# Side-chain swaps in a minibinder against a PfkB family kinase

The starting design is a 64-residue minibinder that lays its first strand alongside a strand of the target, a PfkB family carbohydrate kinase from Bacillaceae. All structures and binding outcomes here are computed, not measured.

Target sequence: MDQQGVISIGEAFVDFISIDRTNTQYKQLFGGATVNVAVGTRRLGIPAYYLCKLGTDEISQFVEQEFRKENIDTSFSVHSPSKKICAVYVHINASGERYFHTYVNDTPDEVLTEDELRTGVFEQAKIFYFGSGTLFHEKAKKTTEAALKYAKDFSNMIV

Starting binder: GIFVVARSEDSLDIVRKILLYLFENGLKVDYDYSDVVIEYRDHDGDWNEMDFSELLDFLERRNR

The predicted pose of the binder on its target:
């Protein structure tokens, strides 16, 4: 009855947290609000499906590994060779305090699109999480609006 | 913030468990319950909306 999973839709981020005041080496942390939901879902023993666009570079491979470590199902996600995962860099100042250094989004238009929604996933879940950050990009907003429609009315196209 | 859709009122306890887990494990360090919007379909088939504080109150009253 409650064996269906939880769907999260959003953007994965990598935090590069500097390990010392030289700010030349980093600890990489898997992150993002909806990613954290998927992680928490799996740690509670509940199936989690994450919907996003991933790349194929080293940062994307790290993200893929983190999804696998947490047993988060990304089989309904899509890959694009040009996609670069968003990164946040946190540095350490002279007094040893961490501070935001920069945000990197090299591919702002490489977002999950309506055509890339693999809508069969919406039959796998009764709970859906969406990040408000997807509402800042026109294509991502349209995708989120389409996904909301499927989340609320998943069986209207069944024959 | 996070927007949540639950197709069934019966799923709201799972929503609470996930959000509490995130708060308790520091995944949202300065947790503002008003930054979460929960939309759910009730037993009558009608869609309703609440924030996280309202969810907690709702479930406490229902479980009494």
């Amino acid at each position: 009855m409650d064996q269906q999973g939880v769907i999260s839709i959003g953007e994965a981020f990598v935090d590069f947290i500097s390990i010392d005041r030289t700010n030349t080496q980093y600890k990489q942390l898997f992150g993002g609000a909806t990613v954290n939901v998927a992680v928490g879902t799996r740690r509670l023993g509940i199936p989690a499906y994450y919907l996003c666009k991933l790349g194929t570079d080293e940062i994307s491979q790290f993200v893929e590994q983190e999804f696998r470590k947490e047993n988060i199902d990304t089989s309904f996600s899509v890959h694009s060779p040009s996609k670069k995962i968003c990164a946040v860099y946190v540095h350490i100042n002279a007094s040893g305090e961490r501070y935001f250094h920069t945000y990197v989004n090299d591919t702002p238009d490489e977002v999950l699109t309506e055509d890339e929604l693999r809508t069969g996933v919406f039959e796998q879940a009764k709970i859906f999480y969406f990040g408000s950050g997807t509402l800042f990009h026109e294509k991502a907003k349209k995708t989120t609006e389409a996904a909301l429609k499927y989340a609320k009315d998943f069986s209207n196209m069944i024959v | 913030g996070i927007f949540v859709v639950a197709r069934s009122e019966d799923s709201l306890d799972i929503v609470r468990k996930i959000l509490l887990y995130l708060f308790e494990n520091g995944l949202k360090v300065d947790y503002d319950y008003s930054d979460v919007v929960i939309e759910y379909r009730d037993h009558d088939g009608d869609w309703n909306e609440m924030d996280f504080s309202e969810l907690l109150d709702f479930l406490e009253r229902r479980n009494r």

Binder G1, F3, V5 and R7 form backbone hydrogen bonds with target S132, F130, F128 and K126, respectively. The binder's first helix covers target I127 and reaches a target helix, where binder Y21 rests on G40, R43 and L44. Binder E39 forms a salt bridge with target K152.

Each mutant carries several swaps in the binder and is compared with the baseline, the best design so far.

## 1. I2V, V4A, L27E

Predicted binding is weaker. The shorter strand residues V2 and A4 still touch target Y129, but position 2 no longer reaches A33. In the loop, E27 gives up leucine's contact with target N36. Reduced nonpolar coverage may explain the decline.

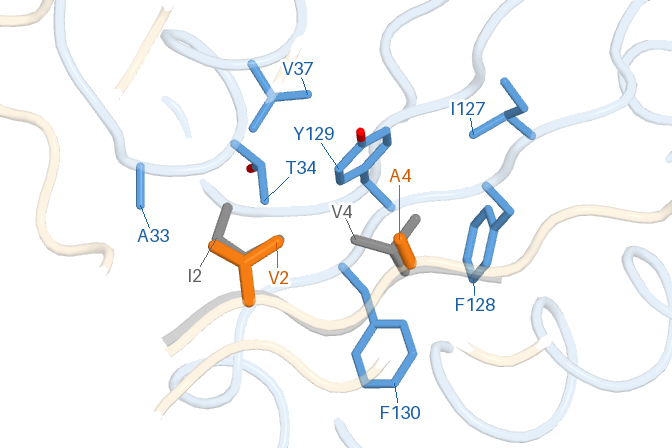
I2V and V4A near target A33 and Y129, with old side chains gray, new ones orange and target residues blue. Each close-up shows one of several predicted models, with close polar atoms joined by dashes; the text follows the consensus of the predictions, so the two can differ.

## 2. F3L, V5T, Y21F, L22F

This mutant is far less likely to bind, by the model. The strand pairing survives, but T5 puts a polar hydroxyl against the greasy target residues F128 and L148. On the helix, F21 loses target R43 while F22 adds G40. No single cause can be isolated.

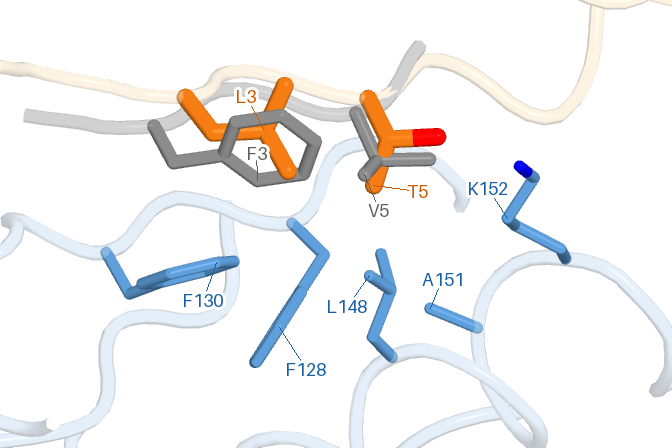
V5T and F3L near target F128, F130 and L148.

## 3. I2L, F3Y, A6P, L19V

The model predicts weaker binding. L2 loses target A33, Y3 trades target L148 for S132, and V19 has no steady contact. P6 barely meets the target, but proline lacks a backbone NH and may strain the pairing strand.

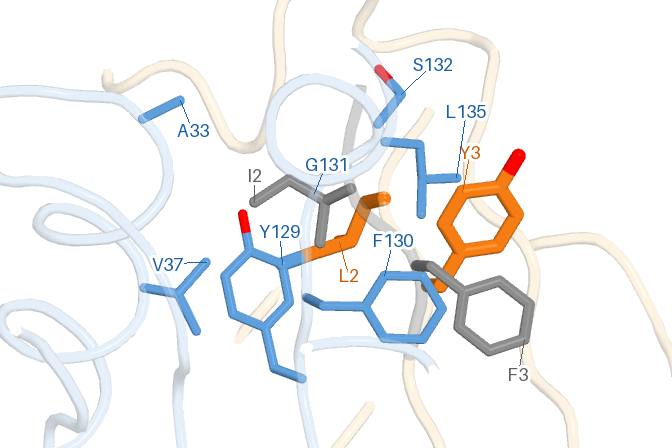
F3Y and I2L near target A33, Y129, F130 and S132.

## 4. V5I, I14Y, I18M, Y21L

Predicted binding is much weaker, and the model cannot place this mutant with confidence. The original residues touched target F128, I127, Y129 and L44, among others, so both strand and helix contacts are put at risk. Without a reliable pose, the cause stays unknown.

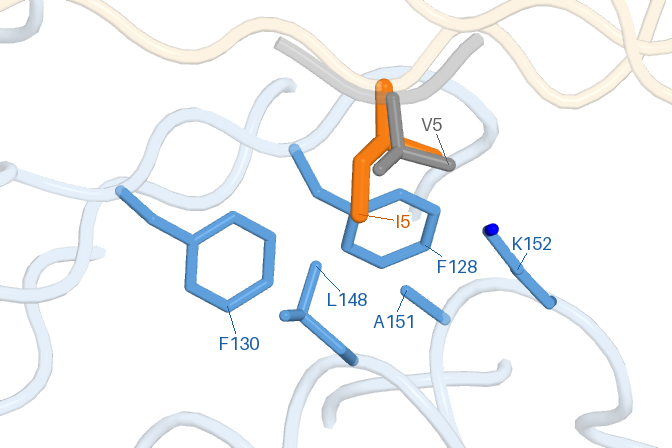
V5I, with the mutant laid onto the baseline's pose, near target F128 and K152.

## 5. V5M, I18S, L27Y, E39D

Binding becomes less likely, by the model. M5 and D39 preserve their predecessors' contacts, while Y27 moves from target N36 to D15. S18 hydrogen-bonds to target Y129 but abandons T41 and L44, plausibly a poor trade for isoleucine's nonpolar bulk.

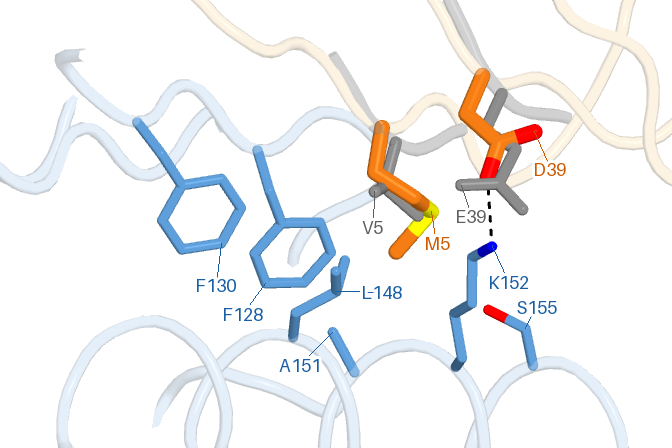
V5M and E39D near target F128, A151 and K152.

## 6. R7K, V15L, Y21E

Predicted binding weakens sharply. K7 keeps hydrogen bonds to the backbone of target F122 and A125 but loses those to Y150 and A151. L15 adds target Y129. E21 puts a charge where an aromatic ring sat and loses target L44, which may be costly.

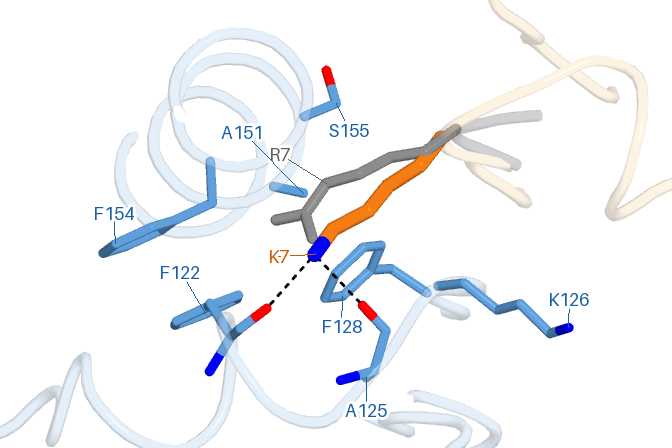
R7K near target F122, A125, K126 and A151.

## 7. I2H, S8D, D51N

Predicted binding is stronger, and this mutant becomes the baseline. H2 still lies against target Y129 and now hydrogen-bonds to it. D8 forms a salt bridge with target K126, where serine had no steady contact. N51 stays clear of the target, so the new polar pairings are the likelier explanation.

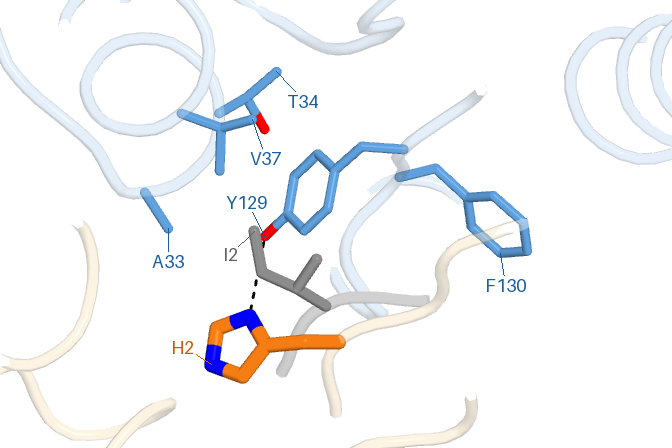
I2H near target A33 and Y129.

## 8. F3N, R7M, S11N, L22I

The model rates this mutant less likely to bind. Methionine cannot supply arginine's side-chain hydrogen bonds to the backbone of target F122, A125 and A151. N3 loses target S132 and I22 loses A33, while N11 stays on I127.

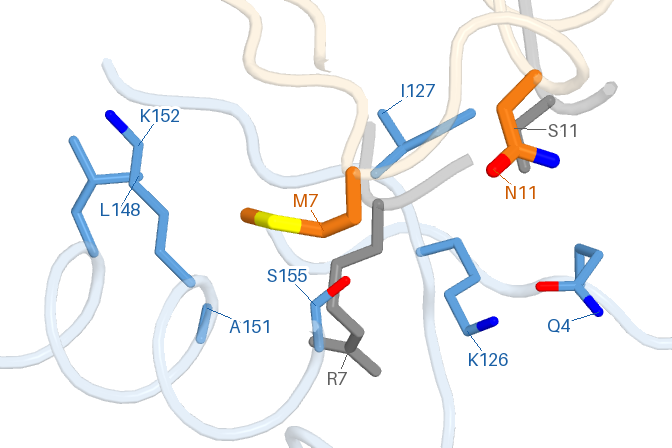
R7M and S11N near target K126, I127 and A151.

## 9. R7K, S11A, I14T

Predicted binding is essentially unchanged, and the baseline stays. K7 retains the bonds to target F122 and A125, while A11 and T14 both cover target I127. Lysine appears tolerable here, which hints that mutant 6 suffered more from its other swaps.

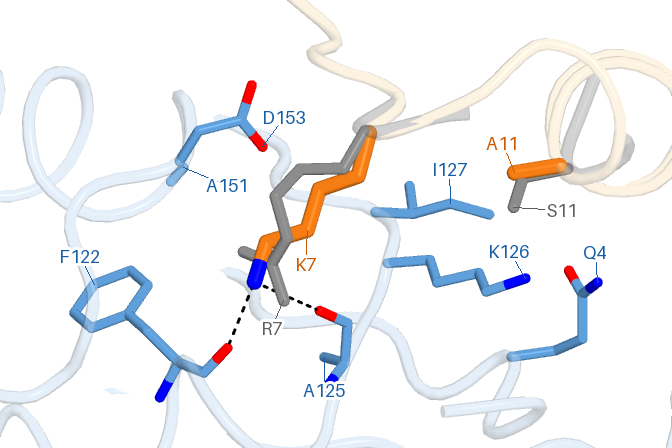
R7K and S11A near target F122, A125 and I127.

## 10. G1W, F3N, R7V, Y31S

The result is weaker predicted binding. W1 adds packing against target S132, but N3 loses it, and position 31 makes no steady contact either way. V7 keeps the strand pairing yet cannot donate side-chain hydrogen bonds, echoing the loss with methionine.

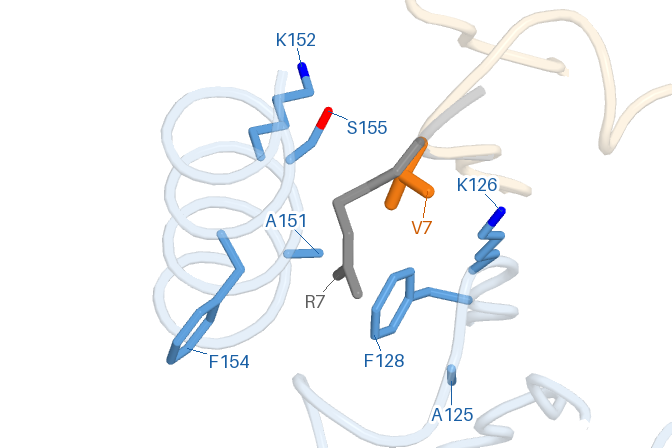
R7V near target K126, F128 and S155.

## 11. F3Y, S11A, I14T, K28I

This mutant is more likely to bind, by the model, and replaces the baseline. Y3 extends the ring's contacts to target G131. T14 hydrogen-bonds to target Q4, A11 stays on I127, and I28 has no steady contact. S11A and I14T were neutral alongside R7K, and F3Y appeared in the poorer mutant 3, so the gain belongs to the combination.

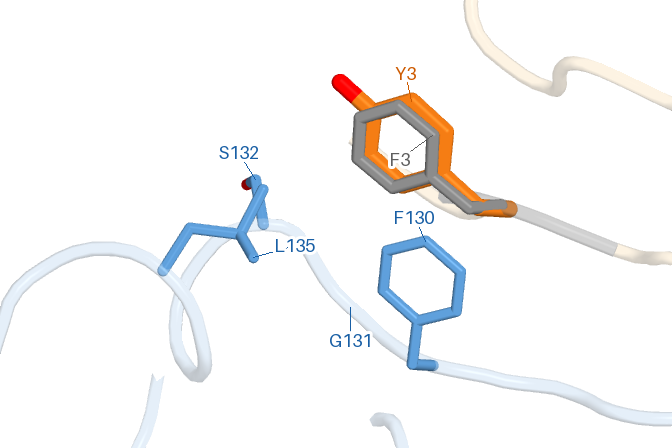
F3Y near target F130, G131 and S132.

## 12. G1N, D10S, Y21Q, W47S

Predicted binding falls below the new baseline. N1 keeps its backbone bonds and S10 gains a hydrogen bond to target K126. However, Q21 loses target G40 and R43, and S47 leaves K152. Removing two broad aromatic faces probably outweighs the added bond.

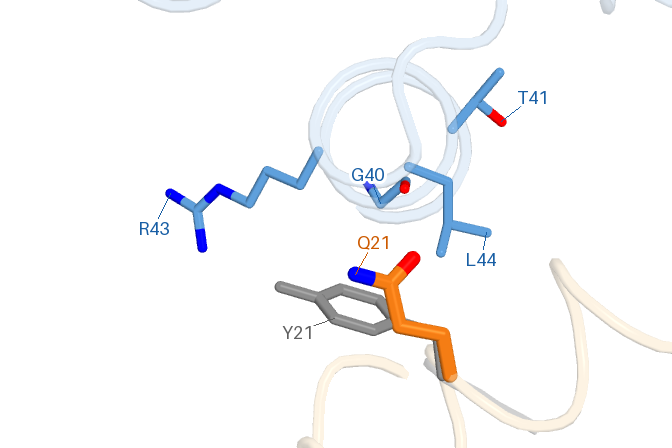
Y21Q near target G40, R43 and L44.

## 13. Y3M, R7F, D8R, T14V

By the model, binding is less likely. F7 packs widely but forfeits arginine's side-chain hydrogen bonds. R8 breaks the salt bridge and brings a like charge near target K126. V14 cannot hydrogen-bond to target Q4, and M3 retains only F130. Extra packing seems not to replace these polar pairings.

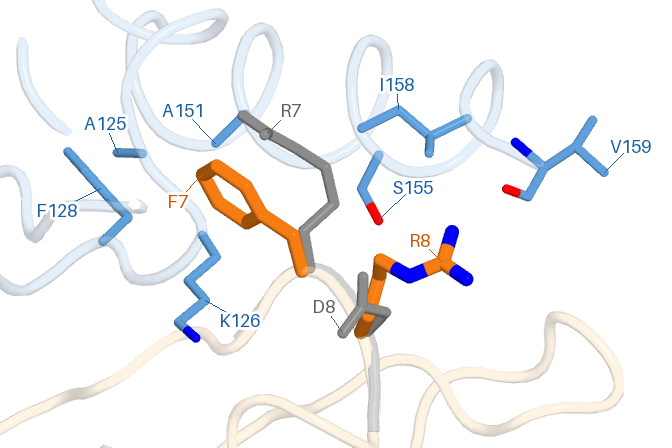
R7F and D8R near target K126, F128 and I158.

## 14. G1N, V4E, R7H

Much weaker binding is predicted. N1 keeps its bonds to target S132, but the shorter H7 makes none to the backbone of F122, A125 or A151. E4 sets a carboxylate against target Y129, and partly burying that charge may deepen the loss.

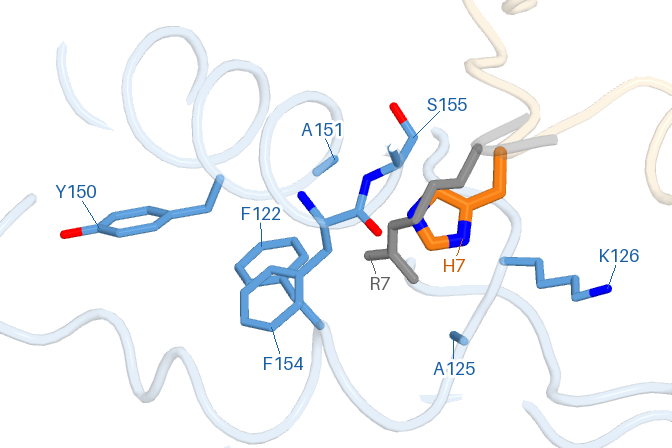
R7H near target F122, A125, K126 and A151.

## 15. R7T, D8Y, I18W, Y21A

The mutant is much less likely to bind, by the model. T7 bonds to target K126 and S155 but loses arginine's other partners, and Y8 removes the salt bridge. A21 retains only target L44. W18 reaches many target residues and hydrogen-bonds to T41, apparently without compensating.

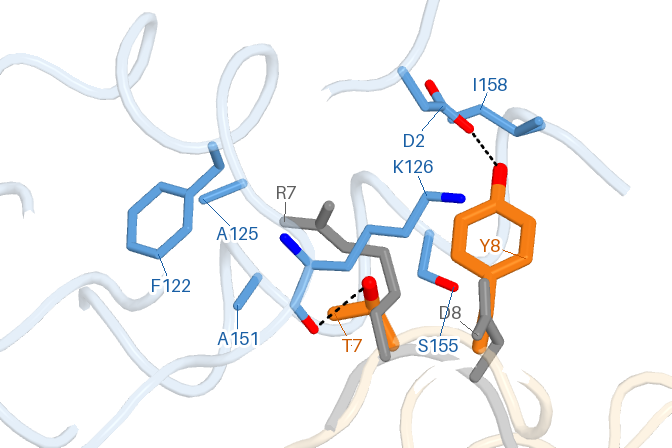
R7T and D8Y near target K126, S155 and I158.

## 16. H2I, Y3F, T14I

Restoring these starting residues gives weaker predicted binding. The hydrogen bonds to target Y129 and Q4 disappear, as does the contact with G131. This supports the value of polar groups at these positions, taken together.

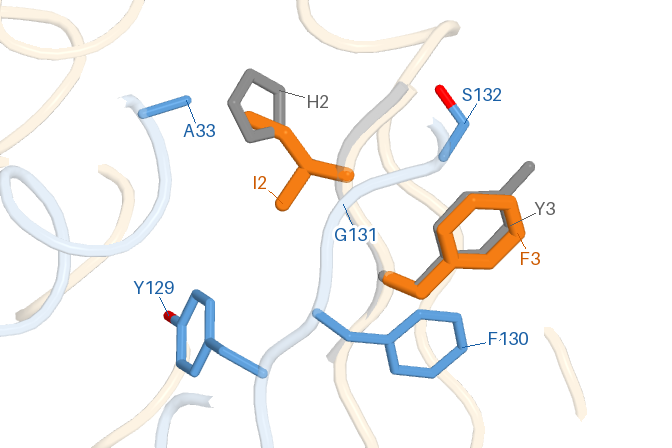
Y3F and H2I near target Y129, F130 and G131.

## 17. G1A, Y3L, D8S, K17R

Predicted binding is weaker here. A1 loses the backbone bonds to target S132, and L3 trades G131 and S132 for L148. S8 gives up the salt bridge to target K126, while R17 only grazes L44. Both ends of the strand appear less well anchored.

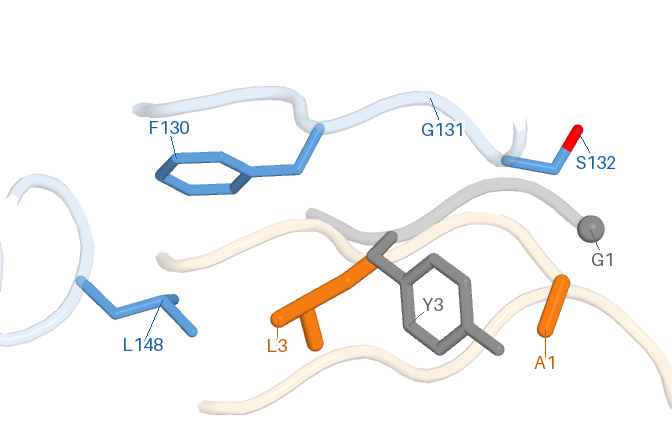
Y3L and G1A near target F130, S132 and L148.

## What the target asks of a binder

Mutant 11 is the best design overall, with a confidently modelled interface and stronger predicted binding than the start. It carries I2H, F3Y, S8D, S11A, I14T, K28I and D51N.

Final binder: GHYVVARDEDALDTVRKILLYLFENGLIVDYDYSDVVIEYRDHDGDWNEMNFSELLDFLERRNR

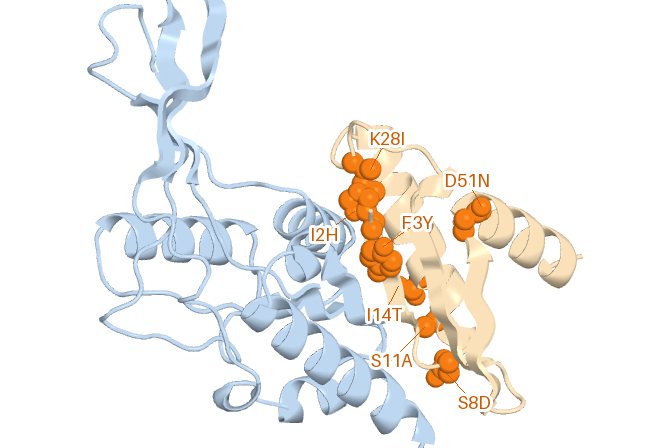
The final complex, with the target pale blue, the binder pale orange and side chains that differ from the start as orange spheres.

Because swaps came in groups, each preference is an inference. The predictions favor a binder strand paired with the target from K126 to S132. Along it, they favor glycine at 1, histidine at 2 for target Y129, tyrosine at 3 against F130 to S132, and valine at 5 against F128. Binder position 7 suits a long, positively charged donor to the target's backbone, arginine or possibly lysine, and position 8 suits aspartate facing target K126.

On the binder's helix, they favor small residues at 11 and 14 over target I127, with threonine at 14 bonding to Q4, and isoleucine at 18 against L44. Binder Y21 is worth keeping, since every mutant replacing it has weaker predicted binding. Binder E39 and W47 hold target K152.

The predictions discourage proline or a buried charge within the strand, short or nonpolar residues at 7, loss of the acid at 8, and shrinking the aromatic contacts.